# A nanobody against a Leptospiraceae HARE-type domain

An arginine, long and positively charged, sits on a loop just ahead of a helix in the target, an HTH HARE-type domain-containing protein from a Leptospiraceae bacterium. The binder is a nanobody, numbered sequentially along its chain. All structures and binding effects described here are computed, and none is measured.

Target sequence: MKVEHKKTLRQRYIKTAILEILKKETNPLAPKEVYEKIISEGLYNFKAKNPISLISTELRSYCKGVNTSTSKEPKLFEMVDGKYRVLS

Starting nanobody: DVQLVESGGGSVQAGGSLRLSCAASGKTDYIEVMGWFRQAPGKEREGVAAGWRLLGRTYYADSVKGRFTVSLDNAENTVYLQMNSLKPEDTALYYCAAVEDIPSDPVDPKYYDYWGQGTQVTVSS

This is the structural model for those sequences.
């Protein structure tokens, strides 16, 4: 039987689900790509009509150097050519 | 339903070292940040150091930078505080704390959900 037993925990927060995805990635991801990986790994149960919009808002809120009215600390992400990765 | 148990406190002379440990048990899967706080008699509890599980980042109060090192052992659900070059002003009851989110201020005790009972550190001159 070829089953990869990932220790995947459903996250309580969108930001930690995004972090779980992005910390494994060598390349920045777009919000839709983050969404697809979160769903694939079962990391978060989205109940909203537009979960990609929620992910995008969360990414922007915690992104270094992005000016938004919903800005939050600590910064967790950085943007590279419209895509996101974990802030180094 | 998370319990934190500190150990490693004691008495040392100024310039000495101590290593504190804090083991977490119970439903620990969602703990993201573990940290150390301290409270001297008559003073408010203050943040000392914190370690973040996902990011591997650490935070230190200015008064301990360069002397204290926090580390996490995720396999054992344990956080450590290596305290070097101890000073009498480091004398306090040291608390382990944990939270299931990433706090906006890692030194603010209001963000932490779980607390140990504390271990005494006494530094004599």
């Amino acid at each position: 039987m070829k089953v990869e037993h990932k220790k995947t925990l459903r996250q309580r927060y969108i930001k930690t689900a995004i972090l779980e995805i992005l910390k494994k990635e060598t390349n920045p991801l777009a919000p839709k790509e983050v969404y697809e990986k979160i769903i694939s790994e079962g990391l978060y149960n989205f109940k909203a009509k537009n979960p990609i919009s929620l992910i995008s808002t969360e990414l922007r809120s915690y992104c270094k150097g992005v000016n938004t009215s919903t800005s939050k600390e600590p910064k967790l992400f950085e943007m590279v050519d419209g895509k996101y990765r974990v802030l180094s | 339903d998370v319990q934190l148990v500190e150990s490693g406190g004691g008495s040392v002379q100024a310039g000495g070292s101590l290593r504190l440990s804090c083991a977490a048990s119970g439903k620990t899967d969602y703990i993201e940040v573990m940290g150390w706080f301290r409270q001297a008699p008559g003073k408010e509890r203050e943040g000392v150091a914190a370690g973040w599980r996902l990011l591997g980042r650490t935070y230190y109060a200015d008064s301990v930078k360069g002397r204290f090192t926090v580390s996490l052992d995720n396999a054992e659900n344990t956080v450590y505080l290596q305290m070097n070059s101890l000073k009498p002003e480091d004398t306090a009851l040291y608390y382990c704390a944990a939270v299931e989110d990433i706090p906006s201020d890692p030194v603010d005790p209001k963000y932490y959900d779980y607390w140990g009972q504390g271990t005494q550190v006494t530094v004599s001159s």

That arginine, Arg12, begins in a salt bridge with the binder's Glu100. The binder's CDR1 lies alongside it, CDR2 meets the helix, and CDR3 reaches across to target Pro74. Each mutant is compared with the parent sequence, meaning the best design so far, and substitutions always refer to the binder.

## The helix face

What does E32S/L54I do? Predicted binding is improved, and this mutant becomes the parent sequence. Binder Glu32 had no steady contact, while the small Ser32 grazes target Thr16. Like the leucine before it, Ile54 packs against target Leu19 and Glu20, but it also reaches Thr16 and makes a backbone hydrogen bond to Lys23. Earlier branching may suit this helix, though either substitution could be responsible.

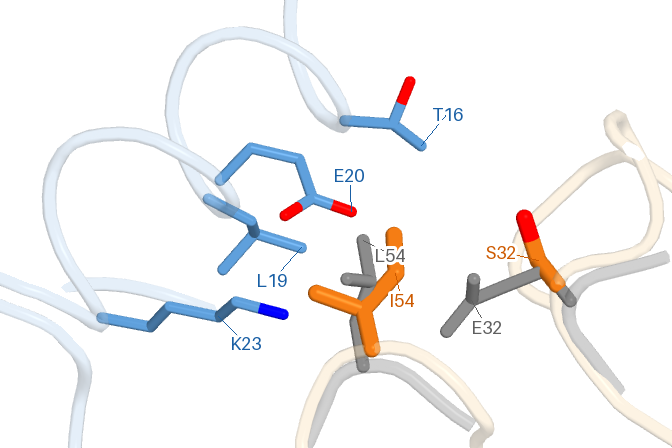
L54I/E32S near target Thr16, Leu19, Glu20 and Lys23, with old side chains gray, new ones orange and target residues blue. Here and below, any dashes link polar atoms that lie close in one sampled model; only those that persist from model to model count as bonds in the text.

How does Y30I/I54Y fare? Predicted binding is sharply reduced, with no reliable pose. In the parent sequence, Tyr30 rests on target Arg12 and Ile54 on the helix. Losing the flat ring beside the arginine could hurt, as could crowding the helix with a new one.

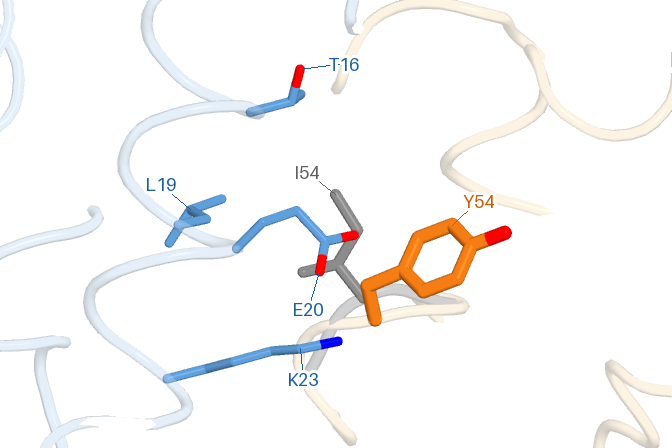
I54Y laid onto the earlier pose, beside target Thr16, Leu19, Glu20 and Lys23.

What follows from I54L/L55Y? A large reduction in predicted binding follows, and the binder cannot be placed with confidence. Position 54 reverts to leucine, while Leu55, which lay against target Leu19 and Val86, becomes bulkier and more polar. Tyrosine may fit that hydrophobic patch poorly.

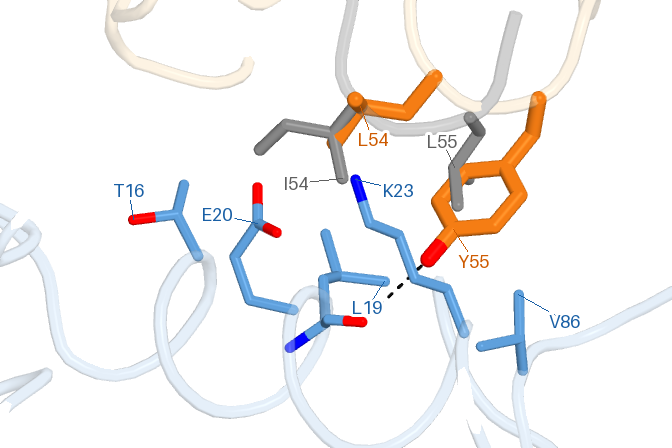
L55Y/I54L with target Thr16, Leu19, Glu20, Lys23 and Val86.

## The flanking loops and strand

What about D29E/P103A? Predicted binding is greatly reduced and the pose is uncertain. Binder Asp29 had no steady partner and Pro103 only brushed target Pro74, so the contacts explain little. Proline's rigid ring may help shape CDR3.

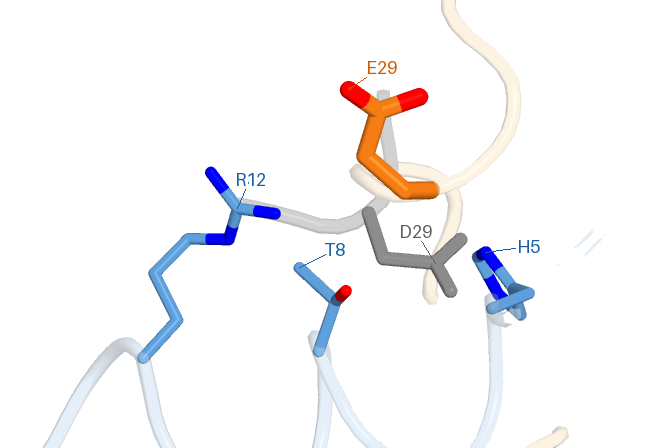
D29E near target His5, Thr8 and Arg12.

Where does L55K/R57S lead? It leads to much reduced predicted binding, without a dependable pose. Lysine brings a charge to the position facing target Leu19 and Val86. Serine is probably too short to keep the hydrogen bond from binder Arg57 to the backbone of target Leu87.

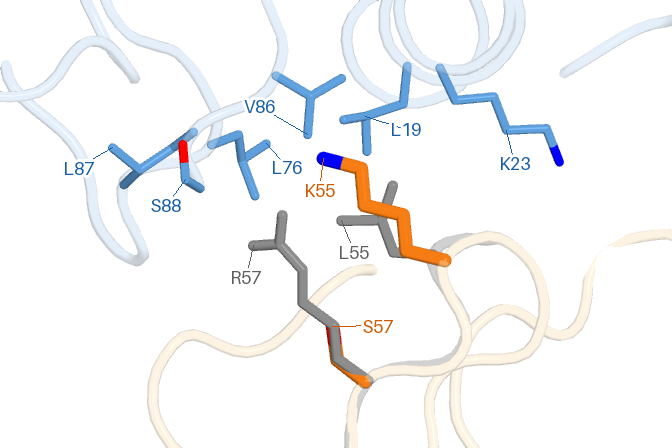
L55K/R57S laid onto the earlier pose, with target Leu19, Lys23, Leu76, Val86, Leu87 and Ser88.

What is the effect of I54V/R57K? Predicted binding is strongly reduced, and no convincing complex emerges. Valine offers the helix one carbon fewer than Ile54. Lysine keeps the charge of Arg57 but has fewer hydrogen-bond donors for the target's Leu87 backbone. The two effects cannot be separated here.

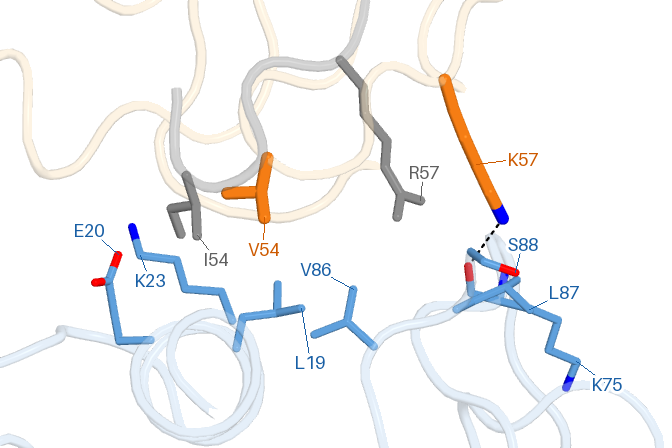
I54V/R57K with target Leu19, Glu20, Lys23, Lys75, Val86, Leu87 and Ser88.

## Where CDR1 and CDR2 meet the target

How does Y30F/W52I compare? Predicted binding is improved, and both substitutions are carried forward. The contacts do not explain why. Tyr30 packed on target Arg12, whereas Phe30 just grazes Arg10, and Ile52 gives up the tryptophan's contact with target Leu76. Binder Arg57 gains a hydrogen bond to the target's Lys75 backbone, but Ile54 loses Thr16 and its bond to Lys23, and Leu55 loses Val86.

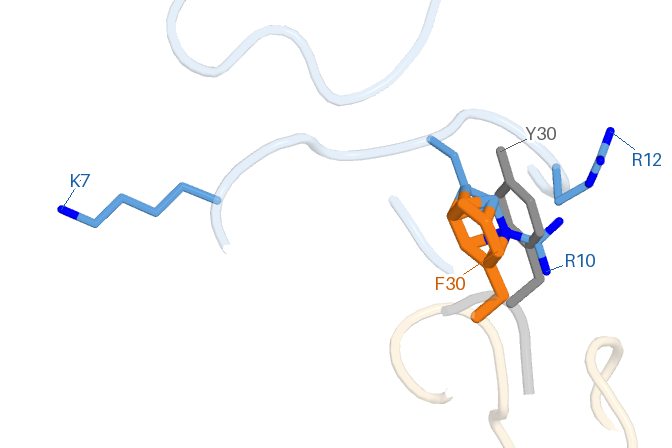
Y30F near target Lys7, Arg10 and Arg12.

What happens with D29Q/L55V? The mutant shows improved predicted binding and becomes the parent sequence. Neutral Gln29 packs on target Leu9, where the aspartate had no steady contact. Val55 settles against target Leu19 and Val86, which Leu55 had come to touch only lightly. Binder Ile54 regains Thr16, and Arg57 trades its Lys75 bond for packing on Leu87. Both new side chains plausibly suit their hydrophobic neighbours, though neither is tested alone.

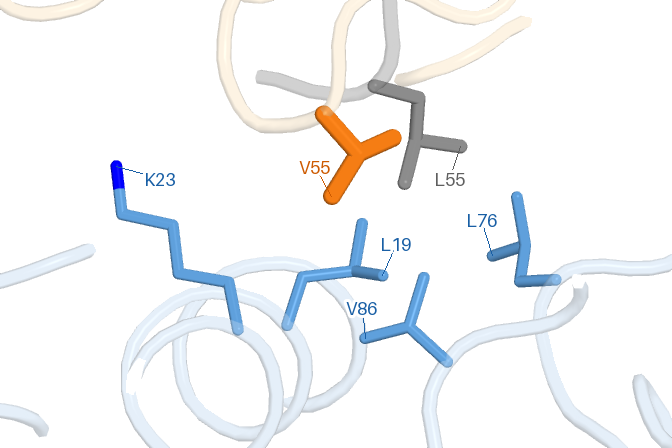
L55V with target Leu19, Lys23, Leu76 and Val86.

What comes of F30Y/I54L? Predicted binding is reduced, so these reversions are dropped. Phe30 packs on target Arg12 in the current parent sequence, and Tyr30 keeps that contact while adding Leu9. Leu54 holds target Thr16, Leu19 and Glu20 but loses Lys23. Together with the first mutant, this suggests that isoleucine fits the helix better, although the restored hydroxyl may also matter.

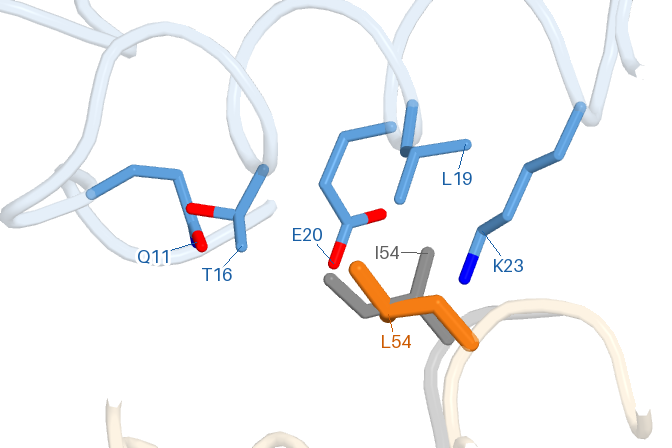
I54L with target Gln11, Thr16, Leu19, Glu20 and Lys23.

## Around the target's Pro74 loop

What does P103L/S104A bring? It brings a large reduction in predicted binding. Both binder positions only skim the target's Glu73 and Pro74 loop, before and after. Nearby, binder Ile102 loses its packing on target Lys15, while Glu100 gains packing on Arg12. These small shifts hardly account for the result, but a CDR3 loosened by losing proline might.

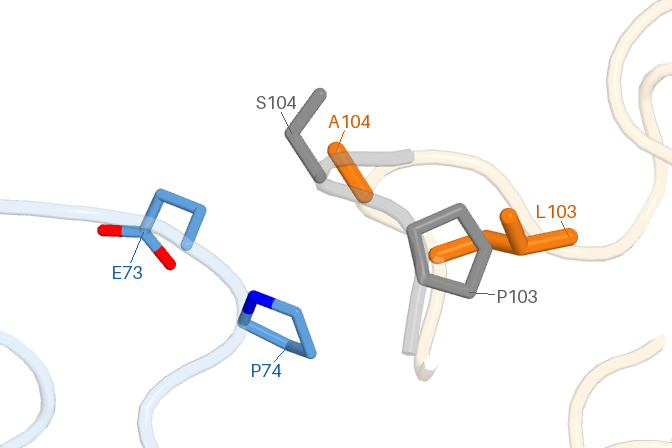
S104A/P103L beside target Glu73 and Pro74.

How does R57K/I102E turn out? Predicted binding is heavily reduced, leaving no trustworthy pose. Binder Arg57 had bonded to and packed on target Leu87, while Ile102 nestled among target Lys15, Thr16, Pro74 and Leu76. Burying a carboxylate in this largely nonpolar spot is probably costly, even with a lysine nearby.

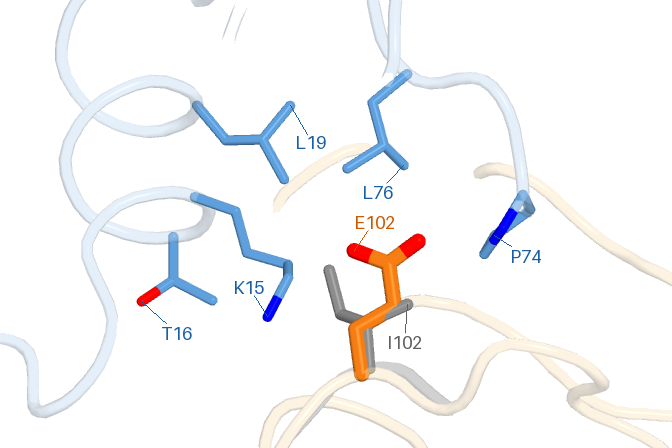
I102E laid onto the earlier pose, among target Lys15, Thr16, Leu19, Pro74 and Leu76.

And R57K/Y59F? Predicted binding is essentially unchanged, and the parent sequence stays. Phe59 packs on target Pro74 as Tyr59 did, so the ring appears to matter more than the hydroxyl. Lys57 loses the hydrogen bond and only brushes target Lys75 and Leu87, while binder Ile102 loses Leu76. Since lysine is tolerated here, I102E is the likelier cause of the previous result, and I54V may explain the earlier one with Lys57.

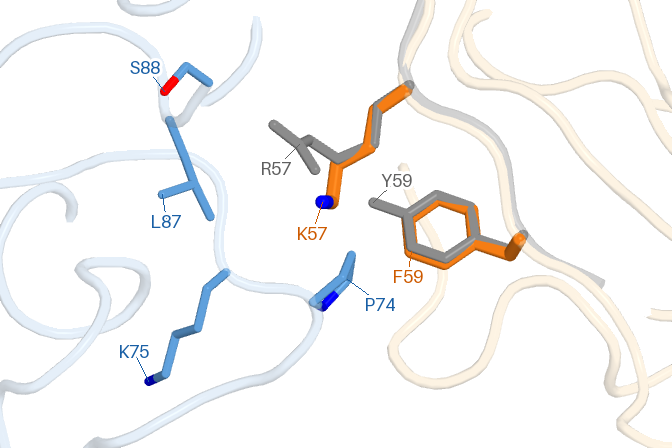
R57K/Y59F with target Pro74, Lys75, Leu87 and Ser88.

What results from Y59W/P103W? Predicted binding is greatly reduced, with no settled pose. Binder Tyr59 rested on target Pro74, and Pro103 lightly touched the same loop. Two tryptophans may overcrowd it, and CDR3 again loses a proline.

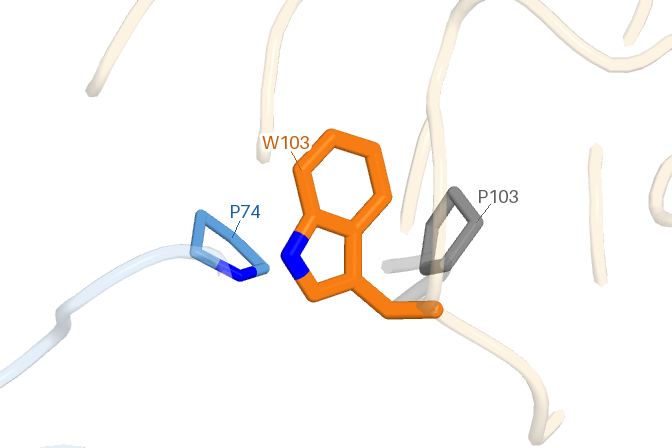
P103W laid onto the earlier pose, next to target Pro74.

How does I54F/Y59D behave? Its predicted binding is much reduced, and its placement is unreliable. Phenylalanine replaces the branched chain lying along the target helix, while aspartate removes the ring from target Pro74. Either could be damaging, though the result echoes that of the earlier aromatic at position 54.

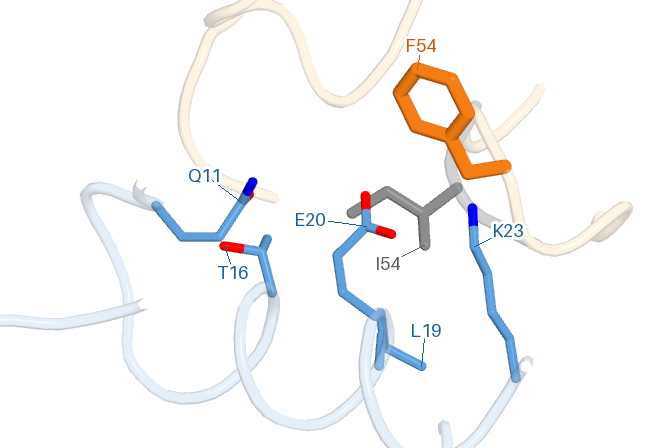
I54F laid onto the earlier pose, with target Gln11, Thr16, Leu19, Glu20 and Lys23.

What does S32G/P106V do? It reduces predicted binding by a wide margin. The faint contacts of binder Ser32 with target Thr16 and of binder Pro106 with target Pro74 disappear, and Gln29 no longer packs on target Leu9. Adding glycine and removing proline both increase backbone freedom, which may unsettle the binder's loops.

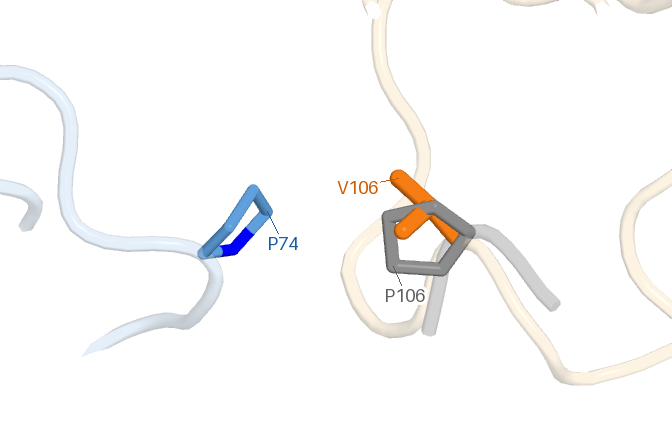
P106V near target Pro74.

What is the outcome of I52R/S104P? Predicted binding is sharply reduced, and the pose is doubtful. Binder Ile52 lightly touched target Leu76, and Ser104 skimmed target Glu73 and Pro74. Arginine brings a long, charged chain to a hydrophobic neighbour, while proline may force CDR3 into a different bend.

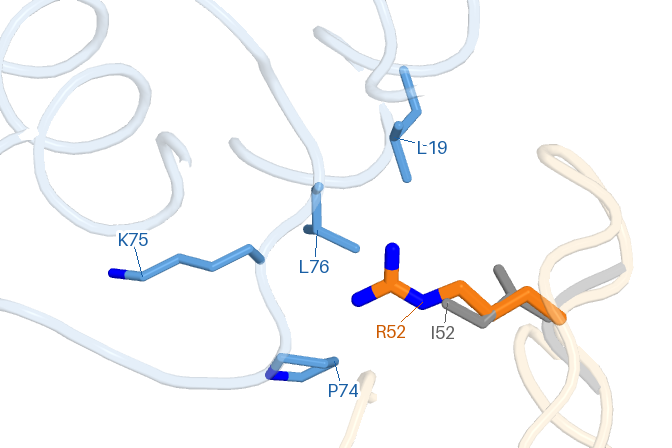
I52R laid onto the earlier pose, with target Leu19, Pro74, Lys75 and Leu76.

## The whole interface

The best design is the D29Q/L55V mutant, which also carries E32S/L54I and Y30F/W52I. Its predicted binding is greatly improved over the start, and its modelled interface is confident.

Final nanobody: DVQLVESGGGSVQAGGSLRLSCAASGKTQFISVMGWFRQAPGKEREGVAAGIRIVGRTYYADSVKGRFTVSLDNAENTVYLQMNSLKPEDTALYYCAAVEDIPSDPVDPKYYDYWGQGTQVTVSS

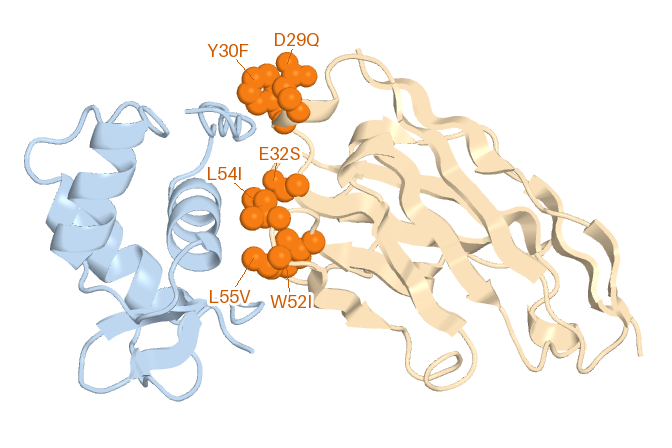
The whole final complex, with the target pale blue, the binder pale orange and side chains that differ from the start as orange spheres.

The predictions favor branched aliphatic side chains at the centre of this site. Binder Ile54 lies along target Thr16, Leu19, Glu20 and Lys23, Val55 covers Leu19 and Val86, and Ile102 sits between the helix and the Pro74 loop.

Around that centre, they favor rings at binder positions 30 and 59, against target Arg12 and Pro74, and a neutral Gln29 against Leu9. Binder Arg57 bonds to the target's Leu87 backbone, though lysine is tolerated alongside Phe59. Binder Glu100 and Asp101 form salt bridges with target Arg12 and Lys15, and Asp101 also packs on Tyr13, but neither acid is ever substituted.

Because substitutions come in pairs, the cautions are inferences. The predictions favor keeping Ser32 and the prolines at binder positions 103 and 106, and avoiding aromatics at 54 and 55, charges at 52, 55, 59 and 102, and extra bulk beside target Pro74.